# Side-chain changes in an antibody Fv against an archaeal KH domain

The target is a KH domain-containing protein from a Candidatus Bathyarchaeota archaeon.

Target sequence: MERVVNVVREVAYAIVGPNKVKVEHSEGNQTLLITLRAVDRKSAGLLIGKNGRIISAIRVIAQVVGQSVNRTMKVVVEVFTEGNRA

Starting Fv, numbered sequentially along each chain (H: marks heavy-chain residues, L: light-chain residues, and target residues have no prefix): VH: EVQLEESGGGLVTPGGSLRLSCAASGYSISDYSTSWVRQTPEKRLEWVAFIMLDGSIKSYPDTVKGRFTISRDDAKNTLYLQMSSLQSEDTAMYYCTRLTNGRRDYWGRGTTLTVSS VL: QAVVTQESALTTSPGETVTLTCRSSTGADLDDYIINWVQEKPDHLFTGLIGATDFRLAGVPVRFSGSLIGGKAALTITGAQTEDEAIYFCALQKDNRWVFGGGTKLTVL

In silico complex, binder last:
């Protein structure tokens, strides 16, 4: 679990910078949910990439690393931006 | 509170066009991806459109590809579904949805499209 | 694309554990998909229950749980209640595309 989150975090930080994304995770019984919470729309767009190529690559890496830890683990990576904040 | 409100449904003859609207409140549509899902008279659910939170990616099933276009107006916090070349099989209740994998999902109450001669 | 099969109807009683299943009609393993579960109650009231295959969404009672075992997705209600009488849909998600099952009508008597 921790190794997968760390890999995704370092990739996200390399793409947008550590102050531009908050990386959160939640664990189900056989699923690791990783949420990339971008601080703005520009940062979310960089994480998604043209035609979704960046986020797709992140998901592939996350799944491969996850299966190396636990063969039955499913890793889900979801991107959103911070909502309307006061 | 988060709310999604669909509108613009009605009666259309085959081959016609119609635009559905989905007014969102309680959040910015630019923060989440959004889908349109329809429920047929047979009570089956069918996904018909998706738009990524930054608007960069849109996807559609083959059954509506080329006929339906999802779009949004961030200033109005509103999503649209432009439908053309409508057929009787497009008759359904149409919902806009904010589906996520780990946060609360939201569905509107739906708007009805009837395609009939 | 995958065709999704669910039980058309199931009957249970208050306090019992019931499991609803969702599988590919082609026999394909569902490991390639993210599985969501949605509840429909009368007057078209849709509520998301499970996301990411087994992650309970916010506000959903703890009696609901999701799993993927042997290529078959399941929604389990542990200690069913009368208000759980509803139609339950599974949804398969891959590459920003969704396929819904036909729905299971759950009756609680």
């Amino acid at each position: 679990m921790e190794r997968v989150v760390n890999v995704v975090r370092e990739v996200a930080y390399a793409i947008v910078g550590p102050n531009k994304v908050k990386v959160e995770h939640s664990e189900g019984n056989q699923t690791l949910l990783i949420t990339l919470r971008a601080v703005d729309r520009k940062s979310a767009g960089l994480l998604i990439g043209k035609n979704g190529r960046i986020i797709s690559a992140i998901r592939v890496i996350a799944q491969v690393v996850g299966q190396s830890v636990n063969r039955t683990m499913k890793v889900v990576v979801e991107v959103f931006t911070e909502g309307n904040r006061a | 509170e988060v709310q999604l409100e669909e509108s613009g449904g009605g009666l259309v003859t085959p081959g016609g066009s119609l635009r559905l609207s989905c007014a969102a409140s309680g959040y910015s549509i630019s923060d989440y991806s959004t889908s349109w899902v329809r429920q047929t008279p047979e009570k089956r659910l069918e996904w018909v459109a998706f738009i990524m939170l930054d608007g960069s990616i849109k996807s559609y099933p083959d059954t509506v590809k080329g006929r339906f276009t999802i779009s949004r107006d961030d200033a109005k916090n509103t999503l649209y579904l432009q439908m053309s070349s409508l057929q009787s099989e497009d008759t359904a209740m149409y919902y806009c949805t904010r589906l996520t994998n780990g946060r609360r999902d939201y569905w509107g109450r739906g708007t009805t499209l009837t395609v009939s001669s | 694309q995958a065709v999704v099969t669910q039980e058309s109807a199931l009957t249970t009683s208050p306090g019992e554990t019931v499991t609803l299943t969702c599988r590919s009609s082609t026999g394909a393993d569902l490991d390639d998909y993210i599985i969501n579960w949605v509840q429909e109650k009368p007057d078209h009231l849709f509520t998301g229950l499970i996301g990411a295959t087994d992650f309970r969404l916010a506000g959903v009672p703890v009696r609901f749980s999701g799993s993927l075992i042997g290529g078959k997705a399941a929604l389990t209600i542990t200690g069913a209640q009368t208000e759980d009488e509803a139609i339950y849909f599974c949804a398969l998600q891959k590459d920003n595309r969704w396929v819904f099952g036909g729905g299971t009508k759950l009756t609680v008597l």

Every structure and every statement about binding here comes from computation, not experiment.

## The light-chain loops and CDR-H3

The first variant combines L:D31G in CDR-L1 with L:N96Y in CDR-L3, and it outperforms the starting design in silico. L:31 hydrogen-bonds to K74 through the backbone, so glycine keeps that bond. L:N96 has no steady partner, whereas the longer tyrosine reaches R59 and hydrogen-bonds to it. Elsewhere, H:S30 settles against R41 and L:Y33 loses its backbone bond to K74. The tyrosine is a plausible source of the gain, but neither change is tested alone. Both enter the running best.

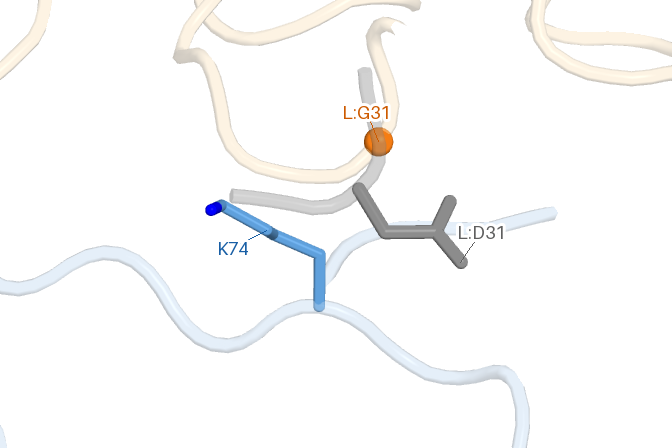
L:D31G near K74, with the old side chain in gray, the new one in orange and target residues in blue. Dashes in these pictures mark polar contacts in a single prediction; the description keeps to bonds found in a majority of the models.

H:R103L, in CDR-H3, is expected to reduce affinity sharply. The arginine forms a salt bridge with E24 and lies against F80, despite the like charge of R37 nearby. With leucine, the Fv cannot be placed on the target with confidence, so there are no new contacts to interpret. The likely cost is the E24 pairing, which a hydrocarbon side chain cannot supply.

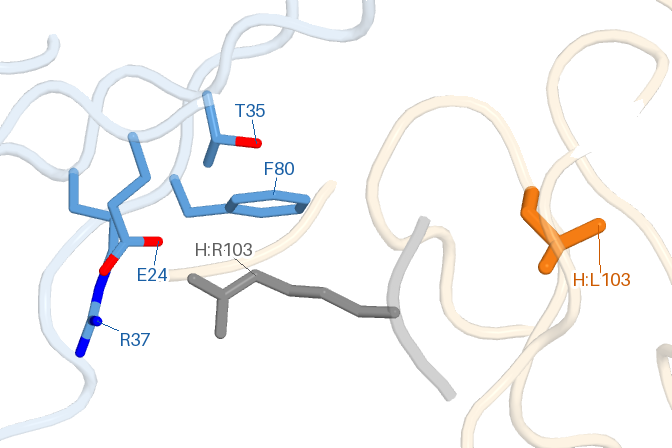
H:R103L laid onto the earlier design's pose, with E24, T35, R37 and F80.

With H:T100H, in the same loop, predicted affinity falls. Threonine rests on F80, while histidine leans on E78 instead, and the neighboring H:N101 loses its backbone hydrogen bond to E78. The larger ring probably disturbs the fit of the loop along this target strand, so threonine stays.

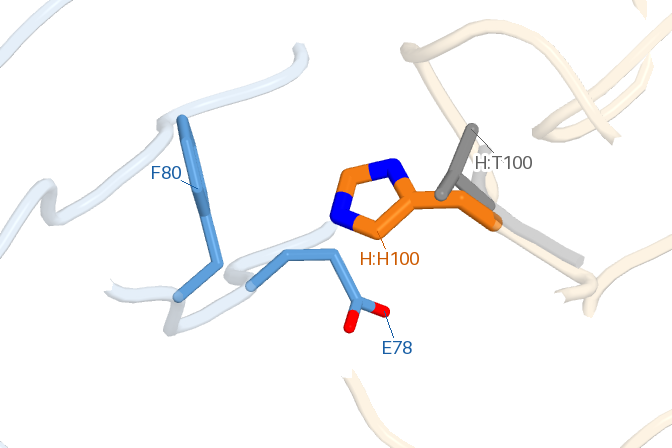
H:T100H beside E78 and F80.

Back in CDR-L1, L:Y33L underperforms the running best in silico. The tyrosine only grazes K74, and the leucine variant makes a backbone hydrogen bond to it, but L:A52 loses its own backbone bond to T31. That may be a poor trade, with the aromatic ring perhaps helping to position the adjacent CDR-L2.

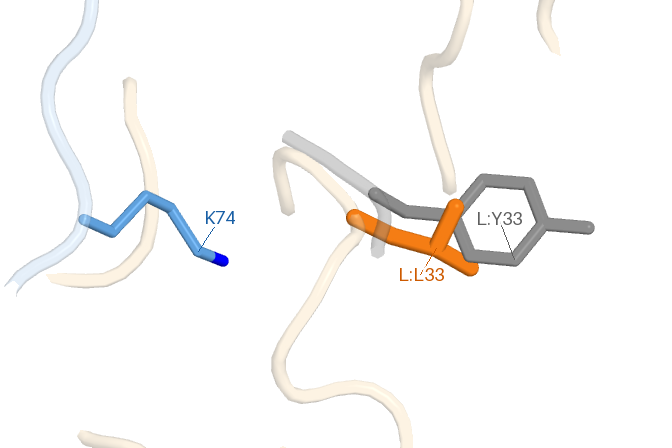
L:Y33L next to K74.

## CDR-L2, CDR-H1 and the target's strands

L:T53V leaves predicted affinity about where it is. This CDR-L2 threonine just brushes Q30 and T31, and the similarly shaped valine does the same while also skimming K74. L:Y33 recovers its backbone bond to K74 without evident benefit. The hydroxyl seems to matter little, and the change is not carried forward.

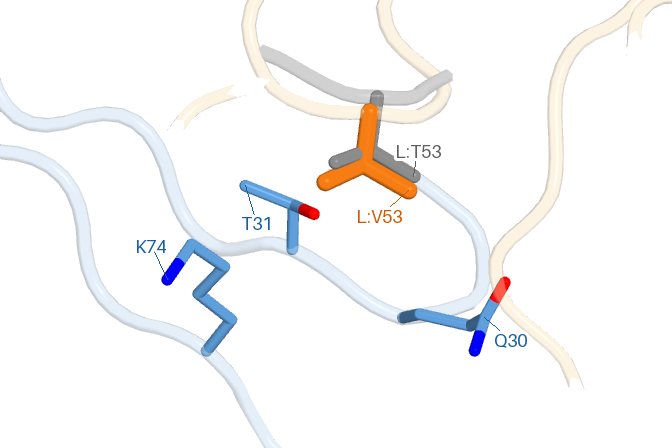
L:T53V with Q30, T31 and K74.

The CDR-H1 variant H:S28T is expected to be a stronger binder, and it becomes the running best. Neither serine nor threonine touches the target steadily, and H:S30 actually loses its packing against R41. A beta-branched side chain might steady the loop, but the contacts do not explain the gain.

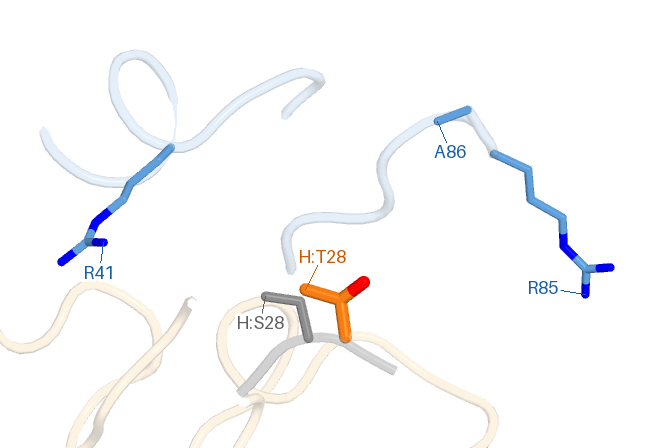
H:S28T, with R41, R85 and A86 of the target.

H:N101D, in CDR-H3, is predicted to destabilize the complex. Asparagine hydrogen-bonds to E78 through both backbone and side chain. Aspartate keeps the backbone bond and packs against V76 and E78, and L:A52 also gains contact with V76. However, the side-chain bond is gone and a negative charge now sits beside the glutamate. Repulsion in place of a hydrogen bond probably outweighs the added packing, so asparagine remains.

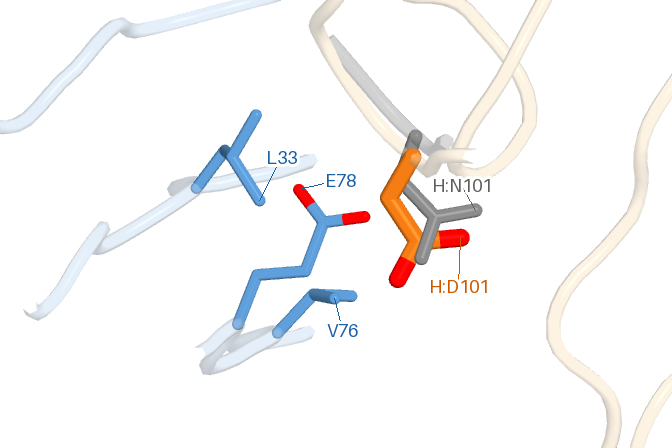
H:N101D among target residues L33, V76 and E78.

Returning to CDR-L2, L:F55I is expected to enhance affinity. Phenylalanine lies on S26 and the target's L33, and isoleucine keeps those partners while adding E27 and T31. H:N101 now packs against target L33 too, and L:A52 against V76. The compact, branched side chain appears to suit this strand surface better than a flat ring, letting neighboring loops close in. It joins the running best.

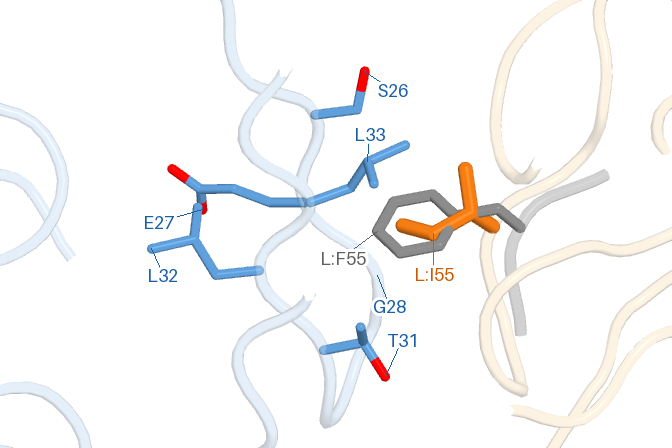
L:F55I against target residues S26, E27, G28, T31, L32 and L33.

## CDR-H2 at the helical face, and the loops across the sheet

Predicted affinity falls steeply with H:D54I. This CDR-H2 aspartate sits against I48, and isoleucine extends the contact to A44 and G45. H:S30 and H:L53 gain backbone hydrogen bonds to R41, and H:D31 gains a bond to T81. Against that, H:L53 leaves V79, and the framework residue H:D74 loses its salt bridge with R41. The region around R41 may favor a small, acidic side chain over extra hydrophobic contact. Aspartate is retained.

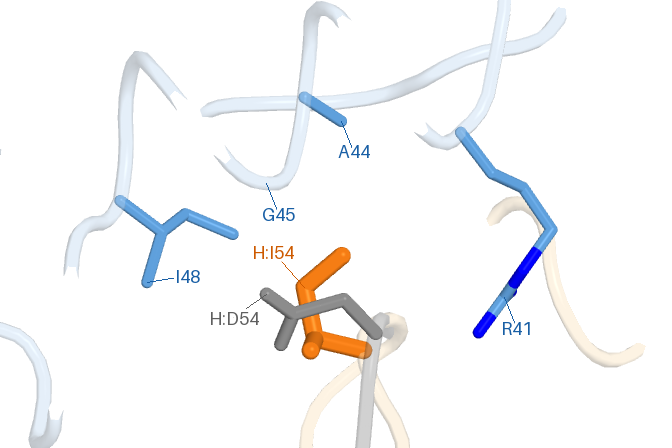
H:D54I alongside R41, A44, G45 and I48.

L:G31P, in CDR-L1, performs about as well as the running best in silico. Proline preserves the backbone hydrogen bond to K74, as aspartate and glycine do. The position seems to work through its main chain, and stiffening it brings no clear benefit, so glycine stays.

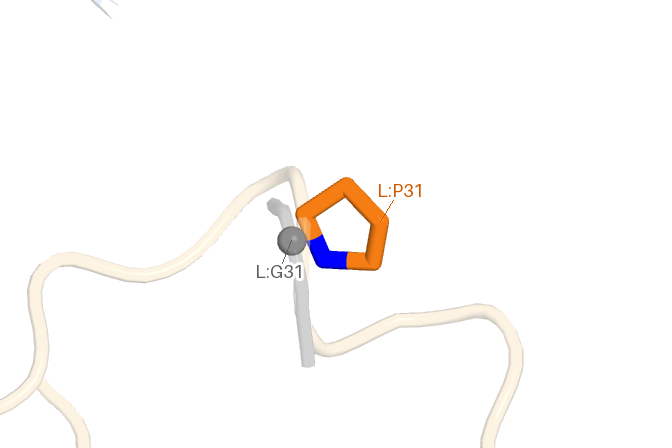
L:G31P, with no target residue close enough to be drawn.

Together, H:G102P and H:R104Y in CDR-H3 are predicted to destabilize the complex severely. Glycine makes only glancing contact with target L33 and E78, while proline packs against V76. Neither residue at H:104 engages the target steadily. The losses fall on their neighbors: H:N101 gives up its packing on target L33 and its backbone bond to E78, and H:R103 loses the E24 salt bridge. A reshaped loop is the likely cause, though the two changes cannot be separated. Neither is kept.

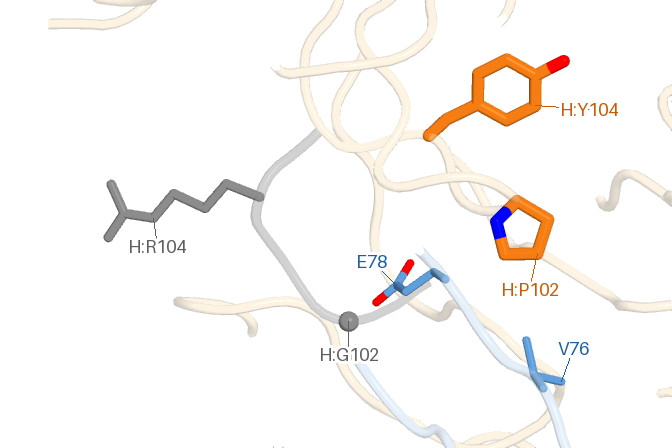
H:G102P and H:R104Y near V76 and E78, with the old binder laid onto the new pose.

The CDR-H2 variant H:I57G is expected to be a weaker binder than the running best. Isoleucine packs against N51, which glycine hardly reaches. H:M52 shifts from I48 to N51, H:D54 moves from I48 to G45, and H:L53 loses F80. Removing the side chain seems to let the loop slide off its hydrophobic footing, and isoleucine remains.

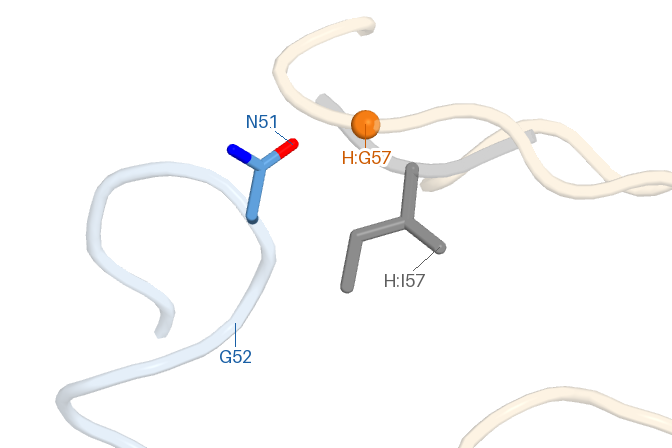
H:I57G beside N51 and G52.

## The rim of the interface and the heavy-chain loops

L:T53L makes little difference to predicted affinity. Leucine packs against Q30, where threonine only skirts Q30 and T31. As with valine, a more hydrophobic residue earns nothing at this polar edge, and the running best keeps threonine.

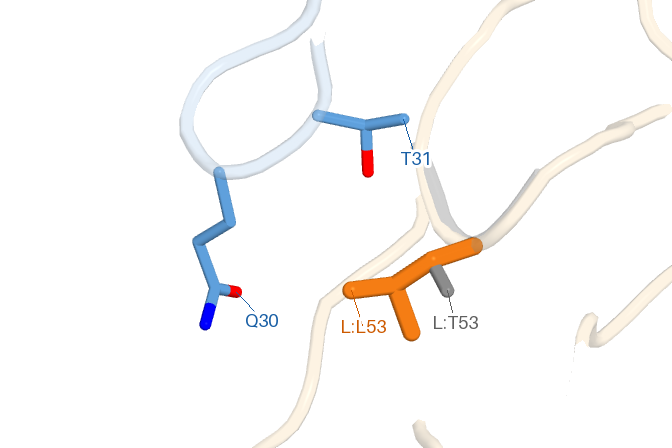
L:T53L near Q30 and T31.

H:S56N, in CDR-H2, is expected to leave affinity essentially unchanged. Serine has only marginal contact with I48 and G49, and asparagine has no steady partner at all. There is apparently little to lose here, and the change is not adopted.

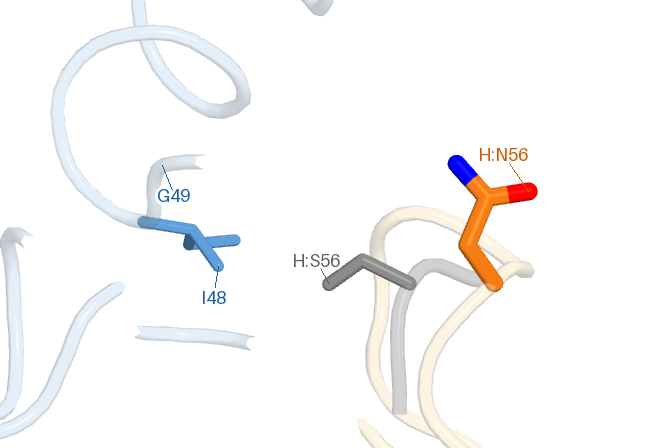
H:S56N with I48 and G49.

At the base of CDR-H3, H:R98W underperforms in silico and is dropped. Neither arginine nor tryptophan makes steady contact with the target, yet H:R103 loses its salt bridge with E24. The effect is probably indirect, with the bulky indole altering how the loop presents H:R103.

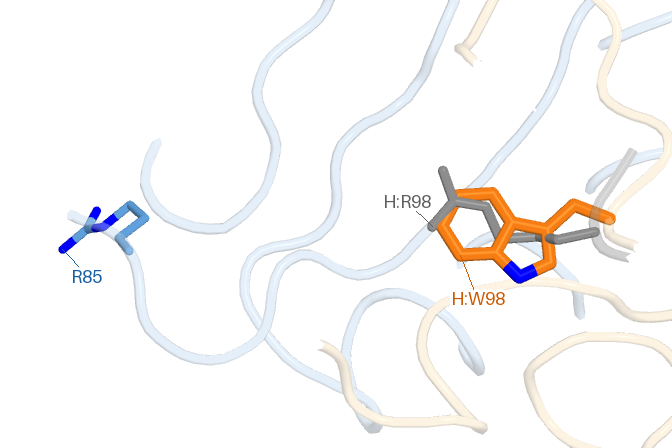
H:R98W and the target's R85.

H:D54F, in CDR-H2, is expected to reduce affinity greatly. The ring spreads over R41, A44, G45 and I48, where aspartate packs only on I48, so the contact pattern alone does not account for the drop. Isoleucine and phenylalanine both add hydrophobic bulk and remove a negative charge near R41, and either effect could underlie the shared result. Aspartate stays.

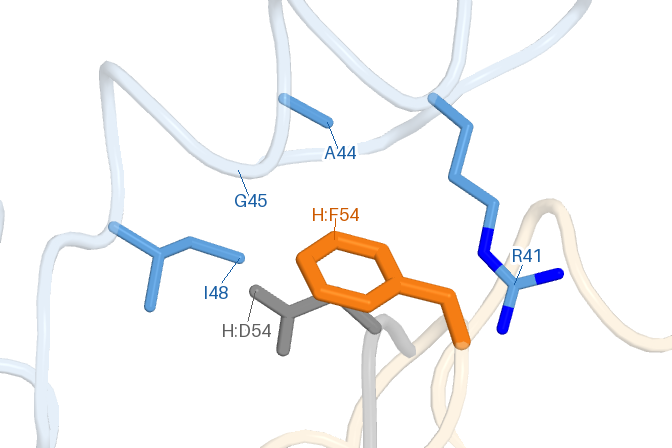
H:D54F against R41, A44, G45 and I48.

## The whole interface

The best design overall carries H:S28T, L:D31G, L:F55I and L:N96Y. It far outperforms the starting Fv in silico, and its interface is modelled with confidence.

Final sequences: VH: EVQLEESGGGLVTPGGSLRLSCAASGYTISDYSTSWVRQTPEKRLEWVAFIMLDGSIKSYPDTVKGRFTISRDDAKNTLYLQMSSLQSEDTAMYYCTRLTNGRRDYWGRGTTLTVSS VL: QAVVTQESALTTSPGETVTLTCRSSTGADLGDYIINWVQEKPDHLFTGLIGATDIRLAGVPVRFSGSLIGGKAALTITGAQTEDEAIYFCALQKDYRWVFGGGTKLTVL

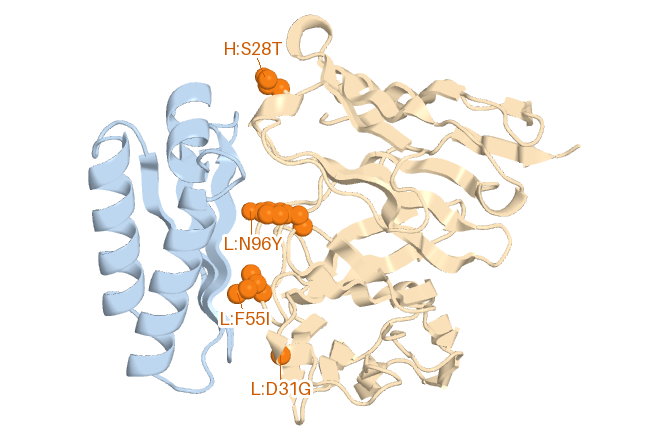
The final complex, with the target in pale blue, the binder in pale orange and the side chains that differ from the start as orange spheres.

On the target's strands, the predictions favor a CDR-H3 with arginine at H:103 to pair with E24, a neutral hydrogen-bond donor at H:101 for E78, and a small threonine at H:100 against F80. Beside it, branched isoleucine is preferred to phenylalanine at L:55. L:D54 hydrogen-bonds to N29, Q30 and T31, while backbone bonds link L:A52 to T31, L:G31 to K74 and H:D31 to T81.

On the helical side, the favored arrangement has H:M52 and H:L53 covering I48, isoleucine at H:57 against N51, a small acidic residue at H:54, and H:D74 paired with R41. Tyrosine at L:96 reaches R59, though its separate contribution is unknown. Away from direct contact, threonine is preferred to serine at H:28, and L:53 and H:56 tolerate the substitutions tried.

The predictions argue against a negative charge beside E78, hydrophobic bulk at H:54, removing the H:57 side chain, and replacing L:Y33 with leucine. They also disfavor any change in or beneath CDR-H3 that costs the E24 salt bridge or the backbone bond to E78.